# A helical minibinder at a phenylalanine patch

A phenylalanine projects from a target helix, close to an arginine and two acidic side chains. It belongs to regulator of microtubule dynamics protein 1 from Calicophoron daubneyi, which a 71-residue minibinder faces with two helices. Every structure and outcome here is predicted, and no measurement is involved.

Target sequence: MEEVIDKFTTLHRAGELEAAYQVISEAILRRNMQDPELYWRYAVCCRDMALTLGRKDKKIYKKFVMEGFKAATEGLQMNPEHPNCNCWYGVFLNYISEMEGIRKRIQSAYQIRDYFQRALLAEPDNFVALHAMGRWCFEVSDVPMYQRLIAKAFFATPPTSSFKEVREFPSKQTTYLENRALNIF

Starting binder: MNEYEKMNKKMKELVLLHLLLEDQLDESSQKYFDELKAQGKSSKEVSAEMLKFFVEFAEEAKKQLEELANS

This is the structural model for those sequences.
């Protein structure tokens, strides 16, 4: 098992995302290695495949999101207190809620945060969980006015962030941001 | 430009600002985390400082987005 994790880590760090996916999926699916350390890494691979191969194809995106959610679920069931199993389960709950629409995303917001908090309880400086909390805080506090009004008419009031103090912001390239905006619409 | 076209332009501007703020959050989070670790902060101190950072960032971002929406 340690050999599989080392091979995955090397490939993933090098940006060989498909090779990393094959290493983990083979270990779990063909070699029947059922360990939470493999399952949350499997979820990581599925996120990577969804965000690359699924960028222009909603069917491929959904396939990898559902596969990753299943992997994260298995890891969490095997070790409910594992920091990365909780974190990646929360990440995939977020992806699923996004596919189901703004109403479901708002309804799931506190559940998703709770999994990130469980991850941080187990490992306080887990950067993936901290970053996920930061994104959660930003997105919940920043629900556009018109979306909040629609949500208020049909859902519970959106949750608000309770986190404190921040640092100054760096600048970014405008052309890059414009290309990202076109991908959203 | 009619009112419908002005509204669509404003929405695109809000999306662009939102994406800029997301990228700033991602970059600042990594930088601040690395600084705290380099200072030898404990795991709990890192967590507390990062969570404080996230709250302030979210409040400033909300202020900027609301200001743009109302301009």
């Amino acid at each position: 098992m340690e050999e599989v994790i080392d091979k995955f880590t090397t490939l993933h760090r090098a940006g060989e995302l498909e090779a990393a996916y094959q290493v983990i999926s083979e270990a779990i699916l063909r070699r029947n290695m059922q360990d939470p350390e493999l399952y949350w890494r499997y979820a990581v691979c599925c996120r990577d495949m969804a965000l690359t191969l699924g960028r222009k194809d909603k069917k491929i995106y959904k396939k990898f999101v559902m596969e990753g959610f299943k992997a994260a679920t298995e890891g969490l069931q095997m070790n409910p207190e594992h920091p990365n199993c909780n974190c990646w389960y929360g990440v995939f709950l977020n992806y699923i809620s996004e596919m189901e629409g703004i109403r479901k995303r708002i309804q799931s917001a506190y559940q998703i945060r709770d999994y990130f908090q469980r991850a941080l309880l187990a490992e306080p400086d887990n950067f993936v969980a901290l970053h996920a909390m930061g994104r959660w805080c930003f997105e919940v506090s920043d629900v556009p006015m018109y979306q909040r009004l629609i949500a208020k008419a049909f859902f519970a009031t959106p949750p608000t962030s309770s986190f404190k103090e921040v640092r100054e912001f760096p600048s970014k390239q405008t052309t890059y941001l414009e290309n990202r905006a076109l991908n959203i619409f | 430009m009619n009112e419908y076209e002005k509204m669509n332009k404003k929405m695109k501007e809000l999306v662009l600002l939102h994406l800029l703020l997301e990228d700033q959050l991602d970059e600042s989070s990594q930088k601040y985390f690395d600084e705290l670790k380099a200072q030898g902060k404990s795991s709990k101190e890192v967590s507390a400082e990062m969570l404080k950072f996230f709250v302030e960032f979210a409040e400033e971002a909300k202020k900027q987005l609301e200001e743009l929406a109302n301009s």

That phenylalanine is the target's Phe138, and the arginine is Arg135. Each trial makes two substitutions in the best design so far and is compared with it.

## Around the target's central helix

Problem: Is predicted binding diminished in the L20I, F54A variant?

Solution: No, it is enhanced, and both substitutions carry forward. Binder Ile20 loses the leucine's contact with target Leu177. Binder Phe54 rested on target Leu130 and Gly134, whereas alanine only grazes Gly134 and Cys137. The pose shifts, perhaps because less bulk lets the helices settle differently, but neither substitution can be credited alone.

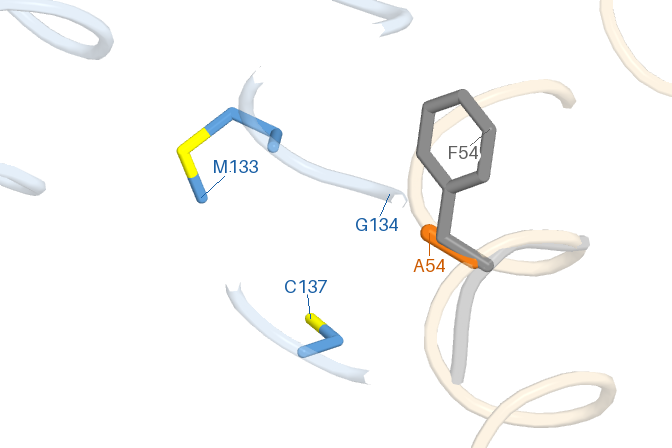
F54A near target Met133, Gly134 and Cys137, with the old side chain gray, the new one orange and target residues blue. In every panel, a dashed line is a polar contact in that particular model; a bond that most other predictions lack is treated as absent in the text.

Problem: Is H18Y with A61L predicted to be favourable?

Solution: No, highly unfavourable. Binder His18 and Ala61, on different helices, both lie against target Phe138, and the variant has no reliable placement. Enlarging both may crowd the ring.

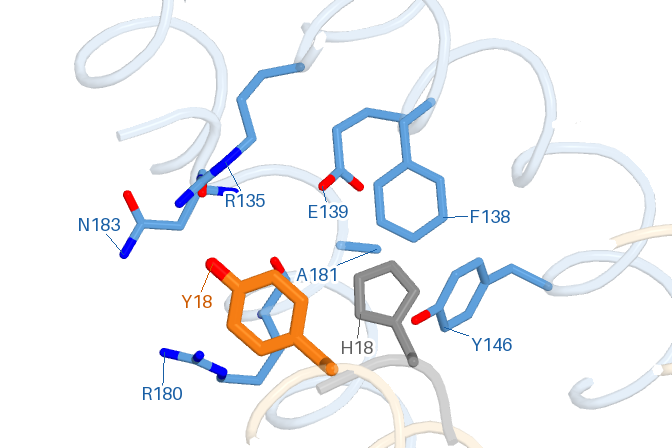
H18Y near target Arg135, Phe138 and Glu139.

Problem: Is it true that E22M with L25I leaves predicted binding unaffected?

Solution: No, it drops sharply. Binder Glu22 and Leu25 both contact target Arg135 and Phe138, and Glu22 forms salt bridges with Arg135 and Arg180. Methionine cannot form these and isoleucine branches nearer the backbone, but the variant's pose is too uncertain to show what matters.

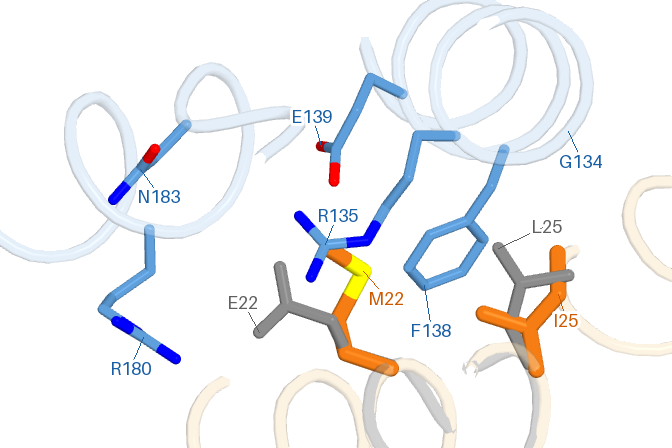
E22M and L25I near target Arg135, Phe138 and Arg180.

Problem: Is the K12E, D26M variant expected to bind better or worse than the best design so far?

Solution: Worse. Binder position 12 has no stable contact either way. Binder Asp26 hydrogen-bonds to target His131 and pairs with Arg135, while methionine simply rests against Phe127 and His131 in a shifted pose. Losing those polar links is a plausible cause.

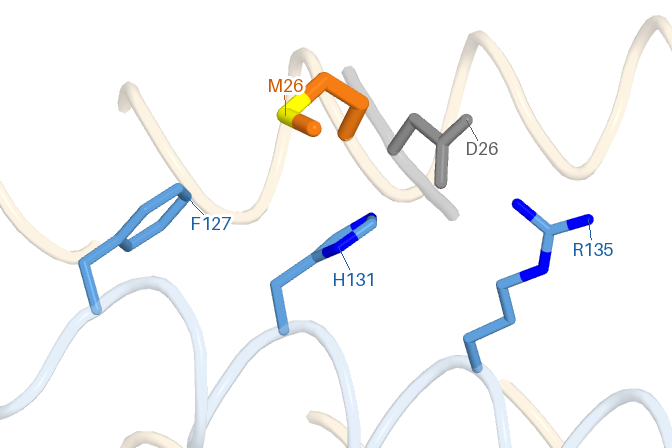
D26M near target Phe127, His131 and Arg135.

## Along the flanks of the site

Problem: Do S43V and L65Y make this a weaker binder in the prediction?

Solution: Yes, much weaker, with no dependable pose. Binder Ser43 hydrogen-bonds to target Asp125, which valine's side chain cannot do. Binder Leu65 touches target Met145, where tyrosine may be too large.

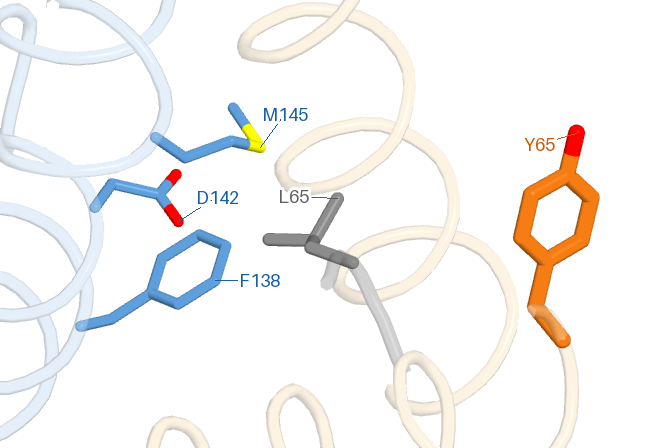
L65Y near target Phe138, Asp142 and Met145.

Problem: Assess whether the L25Y, L51M variant is likely to gain or lose predicted affinity.

Solution: It is likely to lose affinity. Binder Tyr25 gains a hydrogen bond to the backbone of target His131 but gives up the leucine's contact with Phe138. Binder Met51 keeps its target neighbours, Leu130 and Met133. The pose shifts, and the new bond apparently does not offset what is lost.

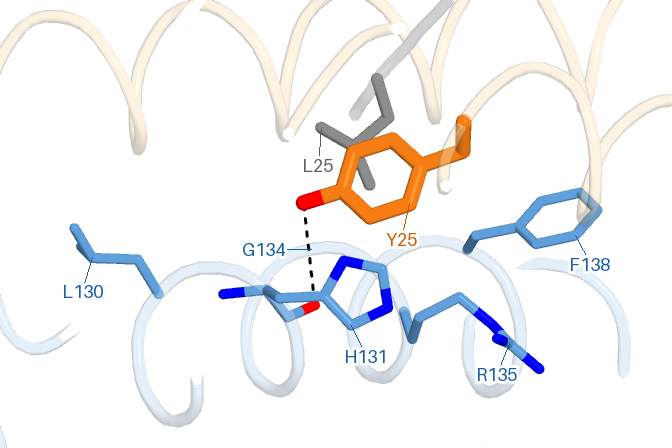
L25Y near target His131, Gly134, Arg135 and Phe138.

Problem: Do E22D and S29W diminish computed binding?

Solution: Yes, greatly, and the binder's placement becomes uncertain. Aspartate shortens binder residue 22's reach toward the target arginines. Tryptophan replaces the small binder Ser29 against target Phe127, where it may not fit.

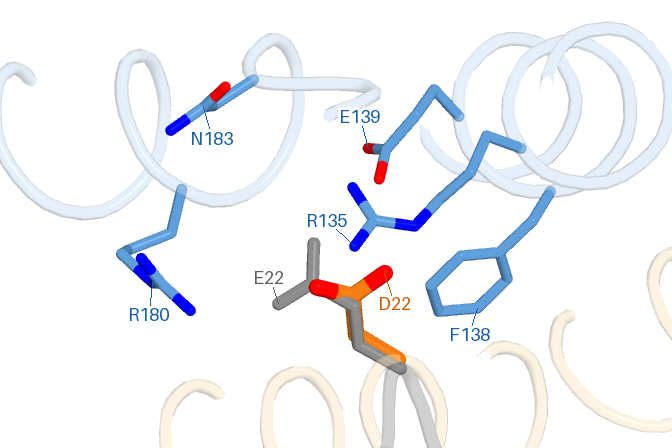
E22D near target Arg135, Phe138 and Arg180.

Problem: Would S29A with A54V be a favourable change in the model?

Solution: No, very unfavourable, with no trustworthy pose. Binder residue 29 loses its hydroxyl beside target Phe127, and residue 54 gains a branched side chain opposite target Gly134 and Cys137. Like the starting phenylalanine, valine may suit this spot less than alanine, though S29A could also be responsible.

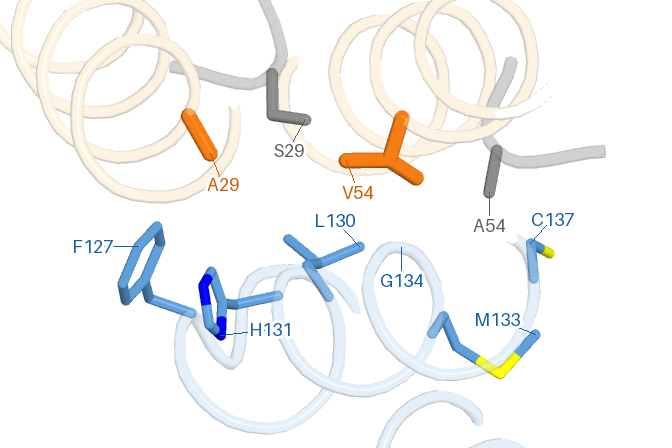
S29A and A54V near target Phe127, Gly134 and Cys137.

Problem: Is predicted binding unaffected by E22H with F33H?

Solution: No, it falls steeply, and no clear pose emerges. Binder residue 22 loses its negative charge. Binder Phe33 covers target Asp125, Phe127 and Leu130, a largely nonpolar patch that probably suits a smaller, polar ring less well.

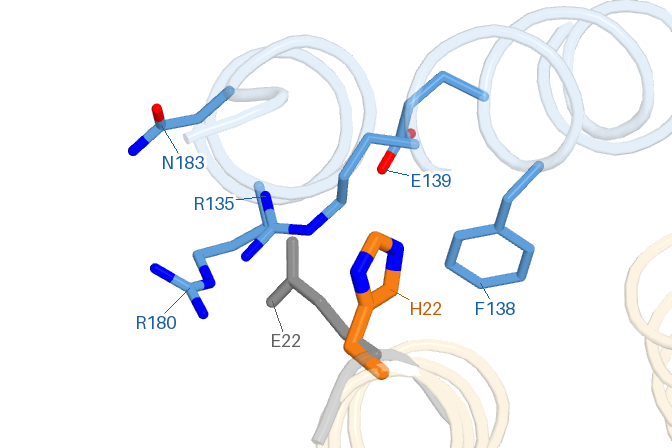
E22H near target Arg135, Phe138 and Arg180.

## The start and middle of the binder's first helix

Problem: Should the E3K, V15A variant bind better or worse, as modelled?

Solution: Neither; it is about the same and is not adopted. Binder Glu3 and Val15 have no lasting target contacts, and their replacements only brush target Ala156 and Phe169, respectively. The pose shifts and binder Glu22 loses its salt bridge to target Arg180, at no evident net cost.

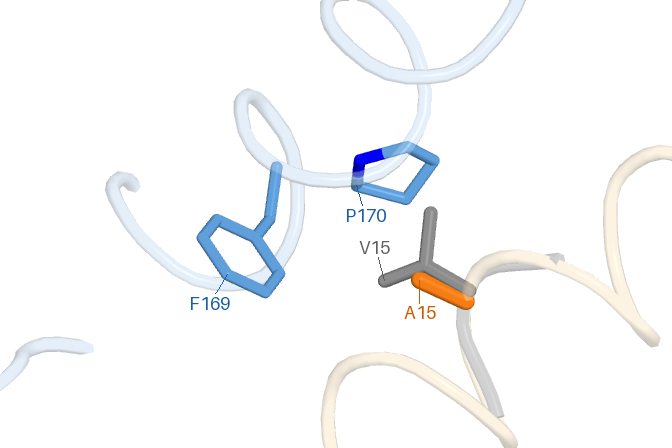
V15A near target Phe169 and Pro170.

Problem: Is the K12L, E22D variant a weaker predicted binder?

Solution: Yes, far weaker. Binder position 12 still makes no stable contact. In a shifted pose, binder Asp22 retains both salt bridges but no longer packs against target Arg135 and Phe138. This suggests that side-chain length matters here beyond charge, although K12L may contribute.

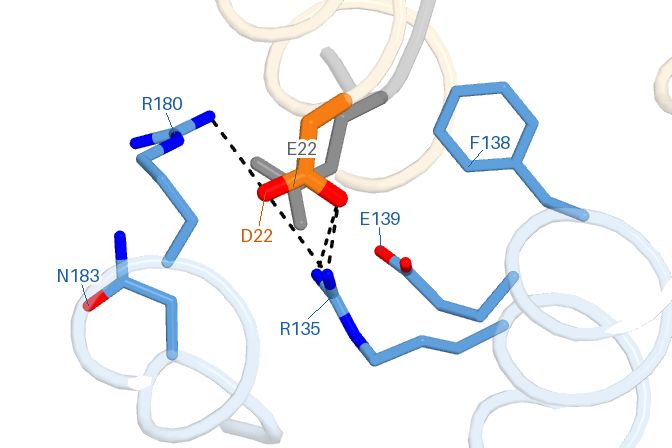
E22D beside target Arg135, Phe138, Glu139 and Arg180.

## The target's Asp125 loop and the binder's second helix

Problem: Assess the likely effect of S43F with E66M on computed affinity.

Solution: A large loss, with no settled pose. Phenylalanine removes binder Ser43's hydrogen bond to target Asp125 and adds bulk beside Pro124. Binder Glu66 only skims target Arg148, so position 43 is the likelier cause.

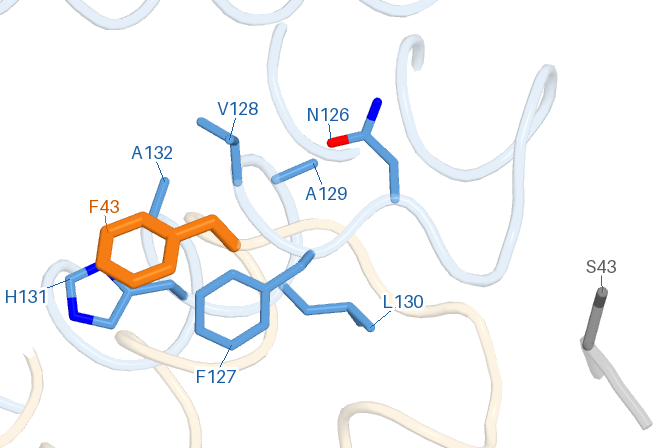
S43F near target Phe127, Leu130 and His131.

Problem: Is modelled binding diminished by K37V with A58L?

Solution: Yes, severely, and the variant cannot be placed with confidence. Valine cannot keep binder Lys37's salt bridge to target Asp125. Binder Ala58 sits against target Cys137, possibly with no room for leucine.

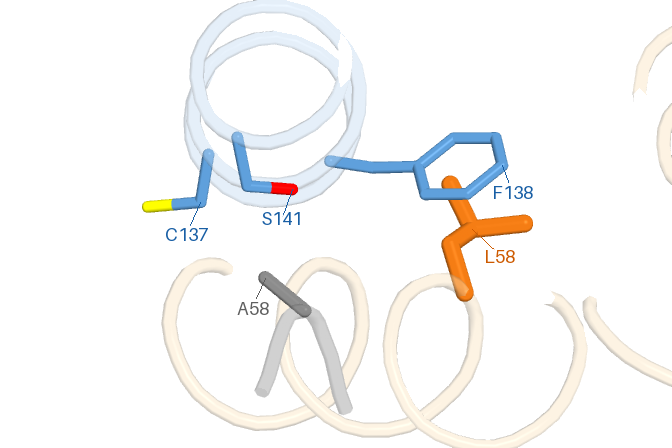
A58L near target Cys137, Phe138 and Ser141.

## The binder's first helix and its neighbours

Problem: Is Y4F with I20M a favourable change, according to the prediction?

Solution: Yes, and both substitutions join the best design so far. Neither binder position had a persistent contact. In a shifted pose, binder Phe4 meets target Ala181, Leu182 and Phe185, while binder Met20 reaches target Phe169 and Leu177. This added nonpolar contact may outweigh the loss of binder Glu22's salt bridge to target Arg135.

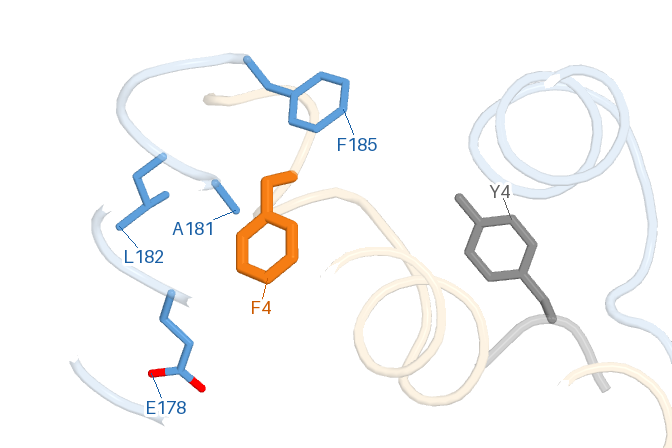
Y4F near target Ala181, Leu182 and Phe185.

Problem: Is it true that F4L with K37F leaves computed binding unchanged?

Solution: No, it drops heavily, and the pose is unresolved. Leucine removes binder Phe4's ring from the patch around target Leu182, and phenylalanine removes binder Lys37's charge beside target Asp125. Either loss could be responsible.

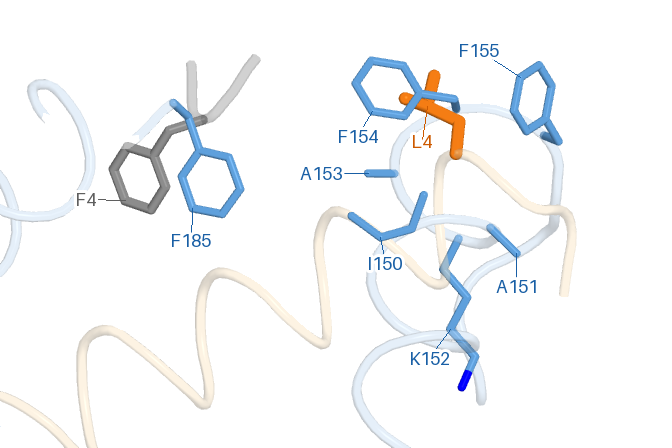
F4L near target Phe154, Phe155 and Phe185.

Problem: Is the V15N, F33I variant predicted to bind better or worse?

Solution: Far worse, without a credible pose. Binder Val15 only lightly touches target Ala181 and Phe185. Isoleucine keeps binder position 33 hydrophobic but, like histidine earlier, may fail to cover target Phe127 and Leu130 as phenylalanine does.

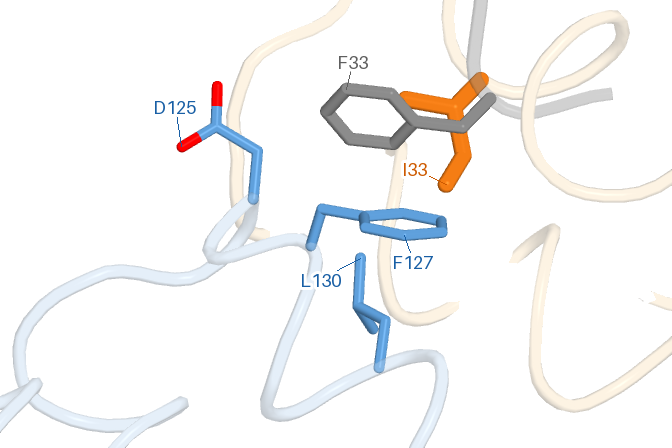
F33I near target Asp125, Phe127 and Leu130.

Problem: Do L25M and L65I weaken predicted binding?

Solution: Yes, considerably. Binder Met25 keeps contact with target Arg135 and adds Gly134. Binder Ile65 grazes target Phe138, as leucine did, and also Asp142. These small differences do not explain so large a loss.

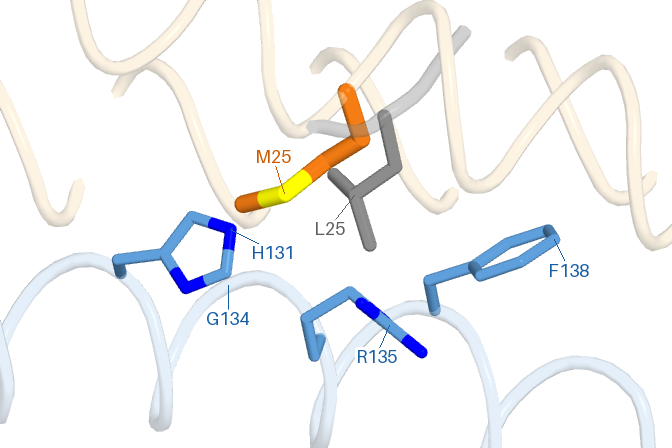
L25M near target His131, Gly134, Arg135 and Phe138.

Problem: Assess whether E22R with S47A is likely to gain or lose modelled affinity.

Solution: It is likely to gain, and both substitutions are kept. Binder Arg22 gives up the salt bridge to target Arg180 but removes a like-charge pairing with Glu139. It packs against target Phe138 and Arg135, despite sharing the latter's charge. Binder Ala47 stays against target Pro124 without serine's hydrogen bond to that backbone. The pose shifts, and arginine's long reach may help, but the two effects cannot be separated.

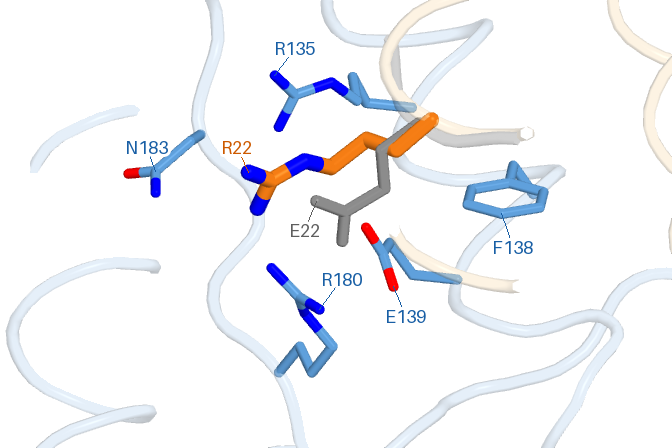
E22R near target Arg135, Phe138, Glu139 and Arg180.

## What the target asks of a binder

The best design overall carries Y4F, L20M, E22R, S47A and F54A. It is predicted to bind far better than the starting design, with a confidently modelled interface.

Final binder: MNEFEKMNKKMKELVLLHLMLRDQLDESSQKYFDELKAQGKSSKEVAAEMLKFAVEFAEEAKKQLEELANS

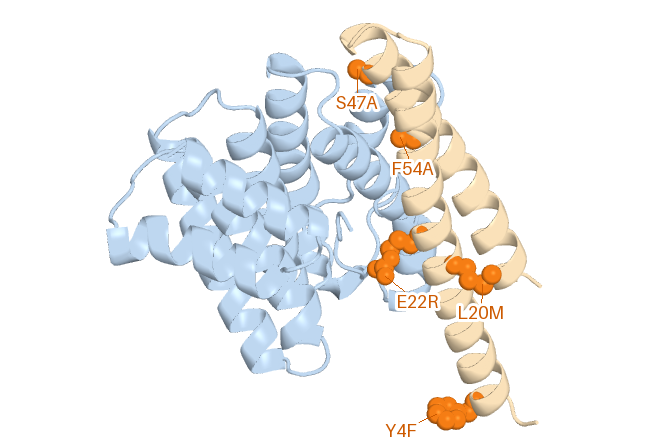
The final complex, with the target pale blue, the binder pale orange and side chains that differ from the start as orange spheres.

Because substitutions come in pairs, preferences at single positions are inferences. The predictions favour surrounding target Phe138 with the binder's His18, Leu21, Leu25, Phe57 and Ala61, plus a long side chain at 22, where negative charge is dispensable. They favour alanine at binder positions 54 and 58, opposite target Gly134 and Cys137, and leucine at 65 beside target Met145.

Toward the other end of the site, they favour binder Phe33 over target Phe127 and Leu130, with a small serine at 29. Polar partners complete the interface: binder Asp26 for target His131 and Arg135, and binder Lys37 and Ser43 for target Asp125. Binder Phe4 and Met20 accompany a predicted gain but have no steady contacts in the final model, so their role is less certain.

The predictions argue against adding bulk at binder positions 29, 43, 54, 58 and 61, shortening residue 22, replacing Leu25 or Phe33, and trading those polar partners for hydrophobic side chains.